The target is an abortive infection system antitoxin of the AbiGi family, from bacteria.

Target sequence: MLNHFTKKLSTLISILKDSSFRLSYCSEEFRDENEKIISHAAHPMVCFSEYNEKEIASKNITYGCYCISMKKDWAIKNKLNPVLYVEKNSHIALGLKTLLLRRKKTQKGSSFPRLAVMQIKCFTKHVKGYNSHFDEDNFDFKYENEWRYVPEKKDIGNYYISIDNSRYKQVLEKAKKI

Starting minibinder sequence: MAKKPKFKNKREEEAFTLHAKAYLEFEASARKKGLNVEEFIDDFFDGAGVARKFQKYFKNIPKEYQ

The two are predicted to dock like this:
């Protein structure tokens, strides 16, 4: 079960009335093992946490206390993906650092897959880092069990509200709010 | 005076407003961290975002979208 949390009830009601989730920009840094910033950006996405009802009741939720719960098969059909949590000193982090740095050296329009690198980057997060919501250093993001919707790159000019309304309407009938 | 983009509909204007505010926050955050904004500008625009036809307005965002 994937949960989209909101801080305000009015936001939740607006999502239900509009039959669509809203994109918001998530500020994301990618750092190397020496804490050097390799990429600094904000990416449009819709974030979900994979929690069951028991976990929702017991957890300190970063994103708010109102939620819409979606089935995982809806998420897979809409190309949501779990976040890949990477240690800064790891082969995965080194690989992504290499691609991000190579991307900066490559001219736009070349055969190098510049946009694919950023698509992968949009689904990565360091295991630990600063959480601006709680103003906490060394927050362990892995336990948020995050899934992301990220707009498809081929539709970069048409990403106003990117959730399929027919699928949204179907899942909203099953969503619950506390 | 900054030029206002022409929008097809209300959703397109809402998306532009969201992207413009996000861009201003991205720029301010980069400057606060001592980063060269120009070095990371493609990271912002290549990661899915505002339609390319509106990107030129981000040099001088109208106050109504700030």
């Amino acid at each position: 079960m994937l949960n989209h949390f909101t801080k305000k009830l009015s936001t939740l009601i607006s999502i239900l009335k509009d039959s669509s989730f809203r994109l918001s920009y998530c500020s994301e840094e990618f750092r190397d093992e020496n804490e050097k910033i390799i990429s600094h950006a904000a990416h449009p996405m819709v974030c979900f946490s994979e929690y069951n009802e028991k976990e929702i009741a017991s957890k300190n939720i970063t994103y708010g206390c109102y939620c819409i719960s979606m089935k995982k098969d809806w998420a897979i059909k809409n190309k949501l993906n779990p976040v890949l949590y990477v240690e800064k000193n790891s082969h995965i982090a080194l690989g992504l650092k290499t691609l991000l740095l190579r991307r900066k050296k490559t001219q736009k329009g070349s055969s190098f897959p510049r946009l694919a690198v950023m698509q992968i980057k949009c689904f990565t997060k360091h295991v630990k880092g600063y959480n601006s919501h709680f103003d906490e250093d060394n927050f362990d993001f892995k336990y948020e069990n995050e899934w992301r919707y990220v707009p498809e790159k081929k539709d970069i000019g048409n990403y106003y509200i990117s959730i399929d309304n027919s699928r949204y309407k179907q899942v909203l009938e099953k969503a619950k709010k506390i | 005076m900054a030029k206002k983009p022409k929008f097809k509909n209300k959703r397109e204007e809402e998306a532009f407003t969201l992207h413009a505010k996000a861009y201003l926050e991205f720029e301010a955050s980069a400057r606060k961290k001592g980063l060269n904004v120009e070095e990371f500008i493609d990271d912002f625009f290549d990661g899915a975002g505002v339609a390319r036809k509106f990107q030129k307005y981000f040099k001088n965002i109208p106050k109504e979208y700030q």

All structures and binding effects described here are computed, not measured.

The first mutant changes the binder's Ala48 to Val, at a loop position that grazes the target's Tyr25, Pro44 and Ile156. Relative to the starting design, our initial reference, the substitution weakens the predicted interaction. Valine packs against Tyr25 and Pro44, but its branched side chain may be too bulky here. Ala48 stays.

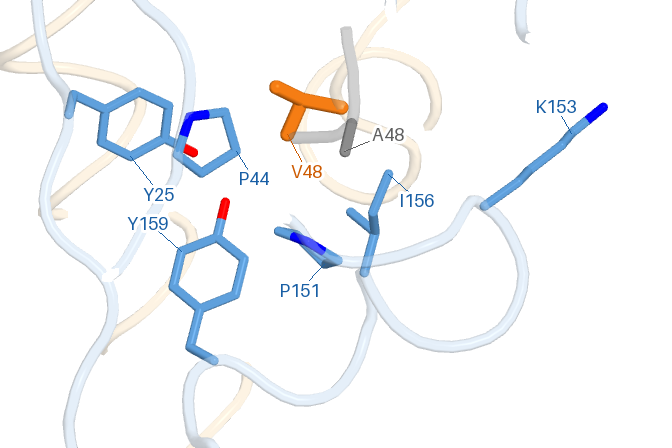
Ala48 to Val near the target's Tyr25 and Pro44, with the old side chain gray, the new one orange and target residues blue. Throughout, dashed lines are the polar contacts of just the one model drawn; the description keeps to bonds found in a majority of the models.

The binder's Leu35, in the loop between helices 1 and 2, rests on the target's Ile37 and His40. Leu35 to Met leaves a much weaker binder in the prediction. No reliable bound arrangement emerges. Both residues are hydrophobic, so leucine's branched shape may be what suits this patch.

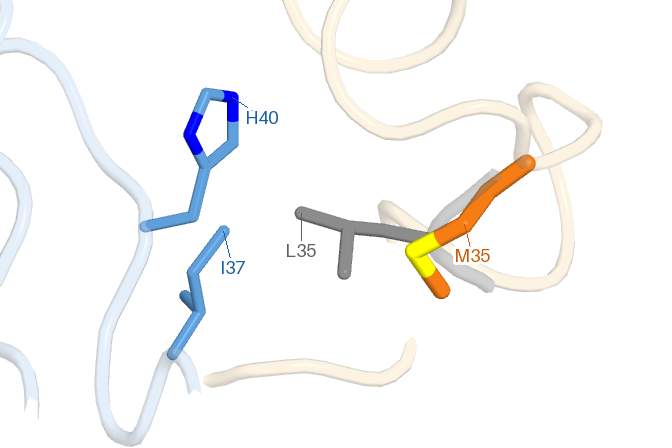
Leu35 to Met, overlaid on the reference pose, with the target's Ile37 and His40.

In binder helix 2, Asp43 hydrogen-bonds to the target's Ser39 and forms a salt bridge with Arg103. Given Asp43 to Glu, the model expects diminished binding. Glutamate keeps the Ser39 bond and reaches Met118 and the His40 backbone, but loses the salt bridge. Its extra carbon probably puts the charge in a less useful place.

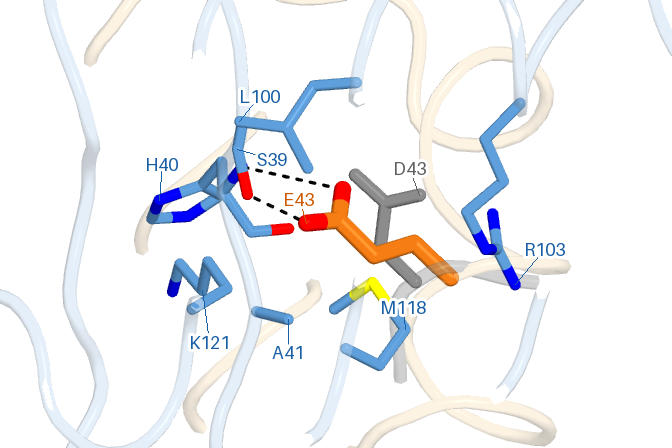
Asp43 to Glu, with the target's Ser39, His40, Arg103 and Met118.

One turn along, the binder's Asp46 pairs with the target's Arg103 and Arg114 and lies against Leu115. The Asp46 to Val mutant is predicted to bind far more weakly than the reference. The model cannot place it with confidence, plausibly because valine offers the arginines neither charge nor hydrogen bonds.

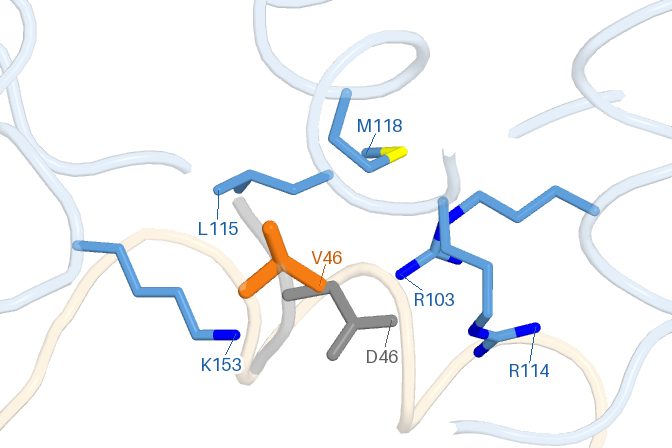
Asp46 to Val, with the target's Arg103, Arg114 and Leu115.

Lys33, on binder helix 1, forms a salt bridge with the target's Glu29 while sitting near the like-charged Arg31. Applied to the reference, Lys33 to Val strongly disfavors modelled binding. The mutant has no dependable pose. Losing the salt bridge may outweigh any relief from repulsion, and valine is also a poorer helix former.

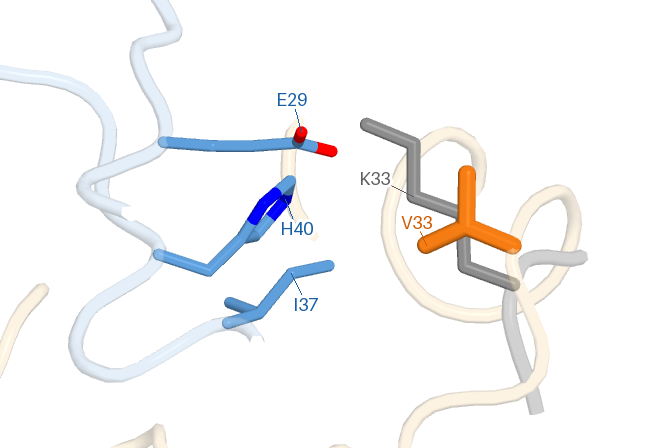
Lys33 to Val, with the target's Glu29, Ile37 and His40.

Earlier in that helix, Leu18 leans on the target's Tyr25. Swap Leu18 to Phe and the design ends up a stronger predicted binder. The ring keeps Tyr25 and also reaches the target's Leu23, probably covering more hydrophobic surface. This mutant becomes the reference.

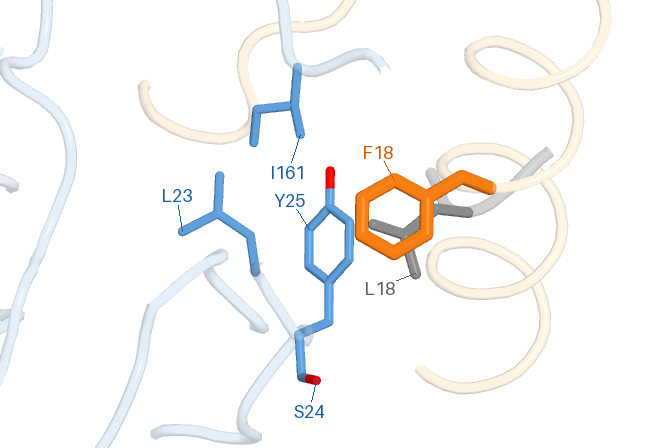
Leu18 to Phe, with the target's Leu23, Ser24 and Tyr25.

In this reference, the binder's Asp46 forms a salt bridge with the target's Arg103 and packs against Leu115 and Met118. Asp46 to Glu makes the computed interaction much weaker. Glutamate pairs with both Arg103 and Arg114, but leaves the two hydrophobic residues, and the binder's Glu39 and Phe40 lose the target's Lys104. Charge alone seems insufficient: length matters too.

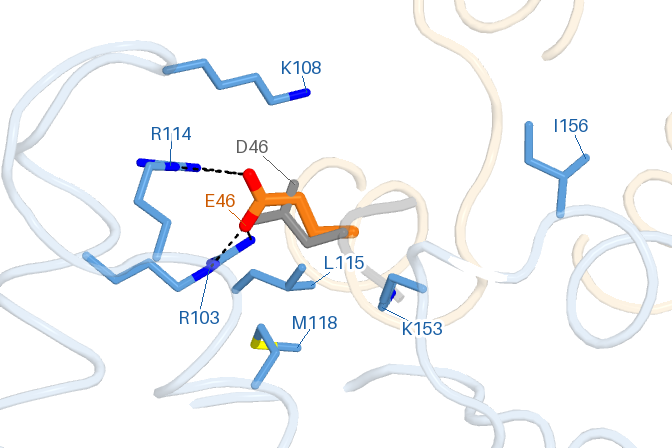
Asp46 to Glu, with the target's Arg103, Arg114, Leu115 and Met118.

Gly49, in binder helix 3, has no consistent contact with the target. Gly49 to Met leaves the design a stronger binder in the model. Methionine only brushes the target's Leu115 and Ile156, so contacts explain little; replacing a flexible glycine may steady the helix. Met49 joins Phe18 in the reference.

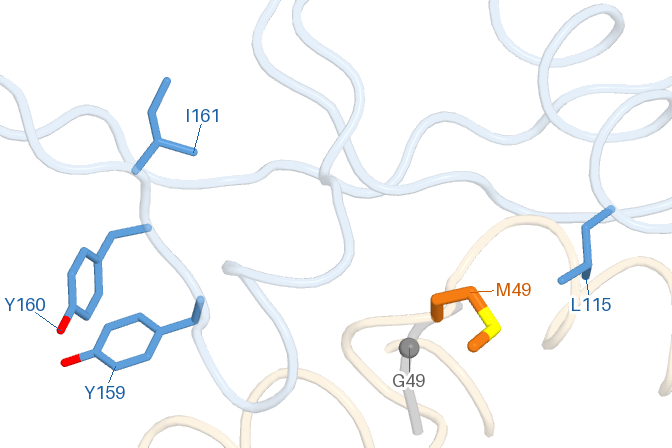
Gly49 to Met, with the target's Leu115, Tyr159, Tyr160 and Ile161.

Further along helix 3, Phe54 just skims the target's Gly157. With Phe54 to Asp, the model expects greatly diminished binding. Aspartate finds no lasting partner, and the binder's His19 and Asp42 lose hydrogen bonds to the target's Asn158 and Arg103. Such distant effects suggest that the ring supports the binder's own fold.

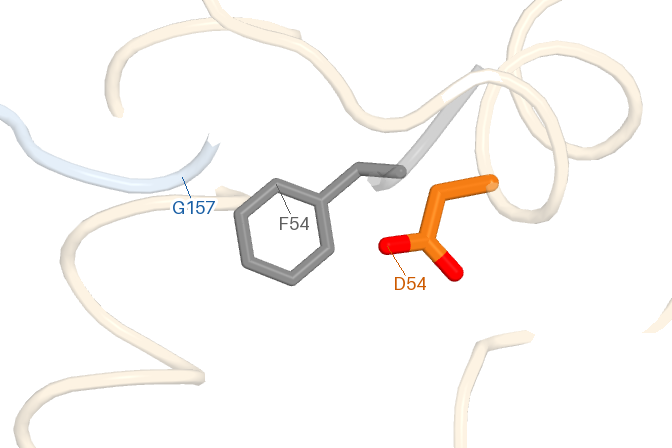
Phe54 to Asp beside the target's Gly157.

The next mutant changes Asp46 to Asn, where the binder's aspartate now engages the target's Arg103, Arg114, Leu115 and Met118. It is a far weaker predicted binder than the reference. Asparagine still touches Arg103 and Met118 but forms neither salt bridge. Since the two side chains are nearly the same size, the missing charge is the likely cause.

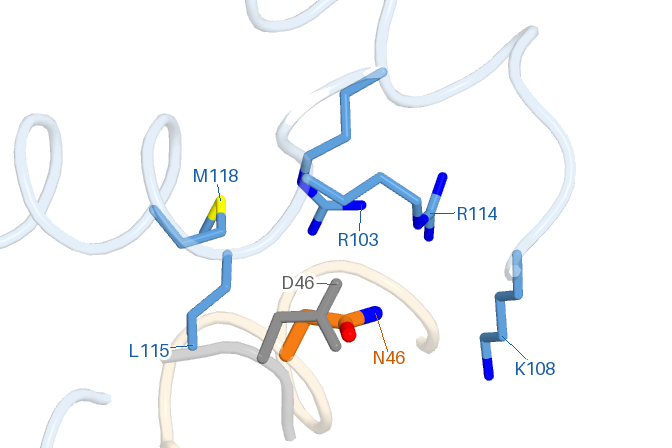
Asp46 to Asn, with the target's Arg103, Arg114, Leu115 and Met118.

The binder's Ala48 now sits against the target's Tyr25 and Pro44. Ala48 to Met heavily disfavors binding in the calculation. No convincing complex forms. Together with the valine result, this suggests a tight space that suits a small side chain.

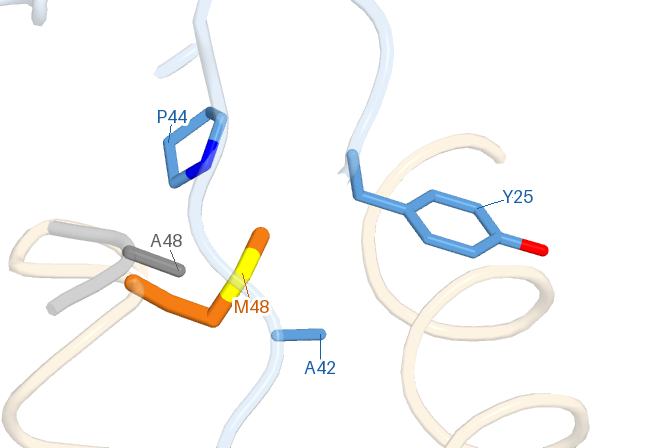
Ala48 to Met, with the target's Tyr25, Ala42 and Pro44.

The binder's Asp43 still links the target's Ser39 and Arg103. Swap Asp43 to Asn and predicted binding ends up weaker. The amide hydrogen-bonds to Arg103 and the His40 backbone, but the salt bridge and Ser39 bond disappear, as does the packing of the binder's Leu35. Neutral hydrogen bonds appear to be an incomplete replacement for the charged pair.

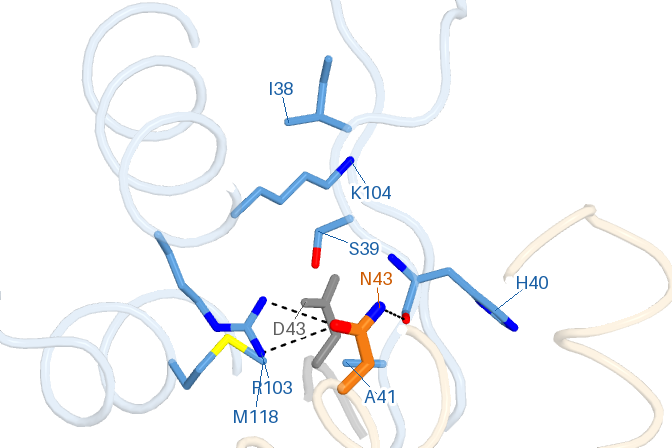
Asp43 to Asn, with the target's Ser39, His40, Ala41 and Arg103.

Next door in helix 2, Phe44 packs against the target's Tyr25 and Ala42. Relative to the reference, Phe44 to Lys makes the modelled interaction much weaker. The binder shifts, its lysine hydrogen-bonds to the target's Ser27 and His40, and its Phe26 leaves His40 and Ala41. The new polar contacts probably cannot repay the lost aromatic packing.

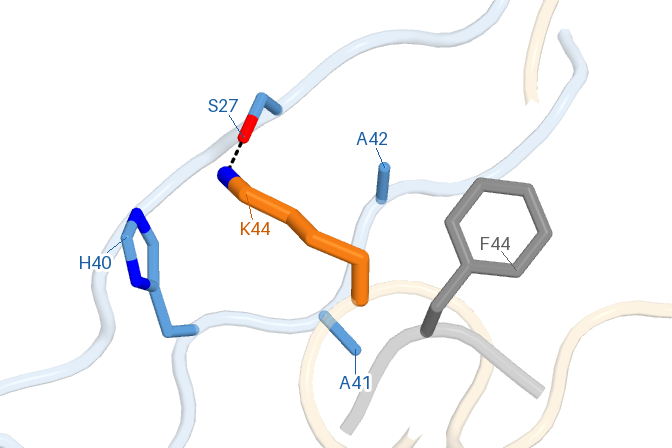
Phe44 to Lys, with the reference overlaid on the new pose and the target's Ser27, His40, Ala41 and Ala42 shown.

Phe44 to Leu puts an aliphatic side chain in that same spot against the target's Tyr25 and Ala42. It leaves the binder far weaker by prediction. Leucine touches both residues, so the contacts do not explain the drop. The size and flat face of the ring may be needed.

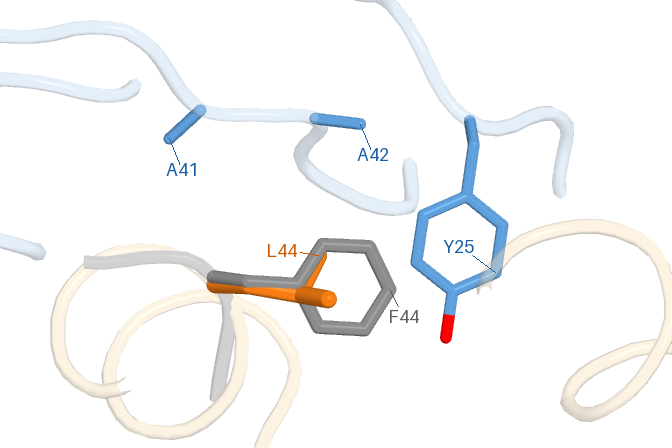
Phe44 to Leu, with the target's Tyr25, Ala41 and Ala42.

Another mutant changes the binder's Asp46 to Trp, amid the target's Arg103, Arg114, Leu115 and Met118. The model expects sharply diminished binding and settles on no trustworthy pose. Tryptophan removes the charge and adds bulk, consistent with a site that needs something both short and acidic.

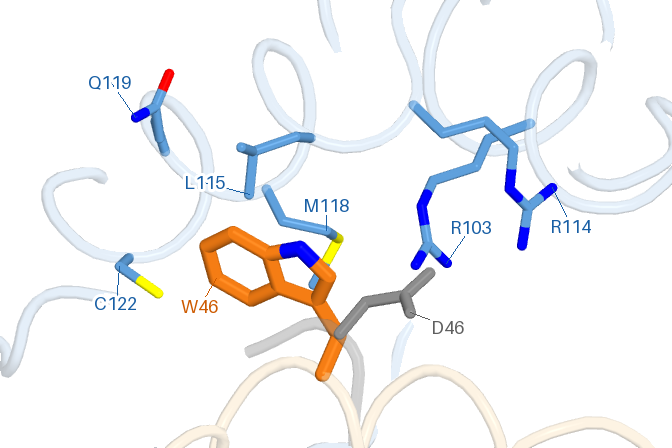
Asp46 to Trp, with the target's Arg103, Arg114, Leu115 and Met118.

Gly47, at the end of binder helix 2, lightly contacts the target's His43, Pro44, Met118 and Cys122. The Gly47 to Tyr mutant is computed to be a much weaker binder than the reference. Tyrosine packs against Met118 and Cys122, but the neighboring Asp46 loses its packing with the target's Arg103 and Leu115. The ring may wedge apart surfaces that glycine lets approach closely.

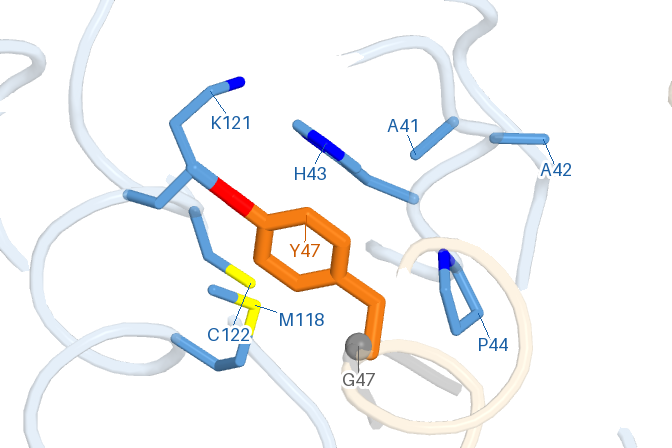
Gly47 to Tyr, with the target's His43, Pro44, Met118 and Cys122.

Asp43 to Gly removes the binder side chain that holds the target's Ser39 and Arg103. Applied to the reference, it strongly disfavors predicted binding. Glycine only grazes the target's His40, Ala41 and Ala42, and the binder's Lys33 loses its salt bridge with Glu29. Besides deleting polar contacts, glycine may loosen helix 2.

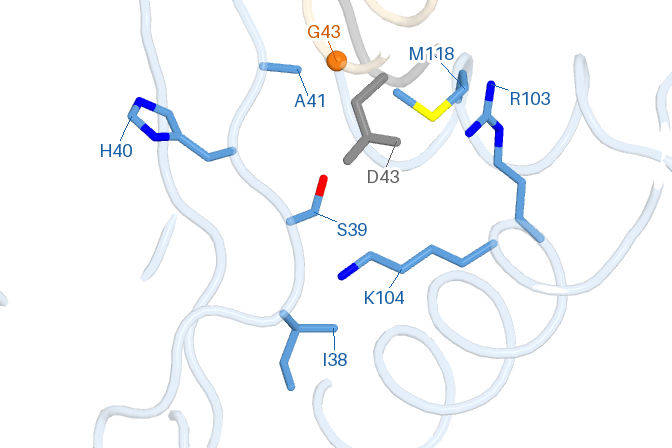
Asp43 to Gly, with the target's Ser39, His40, Ala41 and Arg103.

The binder's Phe54 makes only its glancing contact with the target's Gly157. Swap Phe54 to Glu and the design ends up a weaker binder in the model. Glutamate packs against the target's Asp155 and Ile156, but the binder's Arg11 loses Tyr160, and its Val50 loses Pro44 and Pro151. As with aspartate, a charge in place of the ring may disturb how the helices sit.

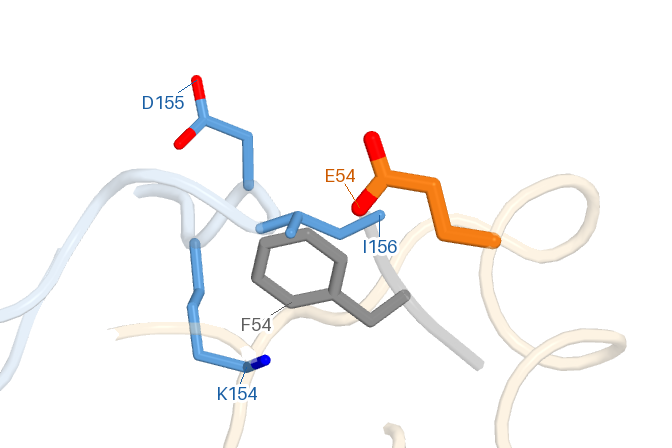
Phe54 to Glu, with the reference overlaid on the new pose and the target's Lys154, Asp155 and Ile156 shown.

The best design carries Leu18 to Phe and Gly49 to Met. It has a confidently modelled interface and is predicted to bind much more strongly than the starting design.

Final sequence: MAKKPKFKNKREEEAFTFHAKAYLEFEASARKKGLNVEEFIDDFFDGAMVARKFQKYFKNIPKEYQ

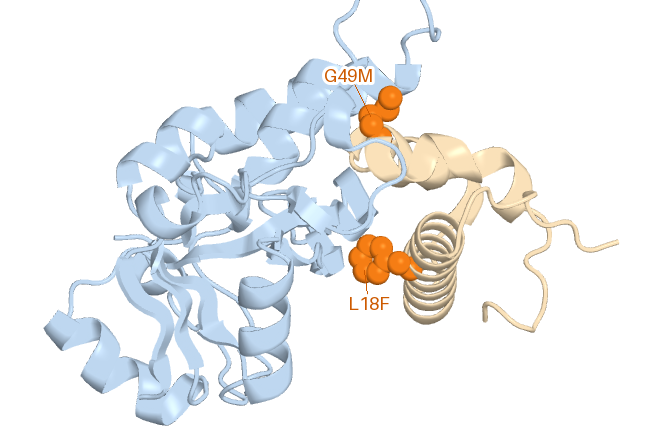
The final complex, with the target pale blue, the binder pale orange and the substituted side chains as orange spheres.

Against this target, the predictions favor aromatic packing around its Tyr25. The binder's Phe18 covers Leu23, Tyr25 and Tyr159, while Phe44 rests on Tyr25 and Ala42, where even leucine falls short. His19, Ala22, Phe26, Phe40 and Val50 also contribute contacts in the model, though none is tested by substitution.

The predictions also favor short acidic side chains facing the target's arginines: Asp43 for Arg103 and Ser39, and Asp46 for Arg103 and Arg114. Both lengthening and neutralizing them reduce computed binding. Toward the edge, they favor keeping Lys33 opposite the target's Glu29 and Leu35 against its Ile37 and His40.

Within the binder, positions 47 and 48 appear to need small residues, whereas 49 does better with methionine than glycine, and 54 with phenylalanine than an acid, despite little direct contact. The changes to avoid, by these predictions, are bulk where the surfaces meet closely, loss of the aromatic rings, and new contacts bought at the expense of the aspartates' fit.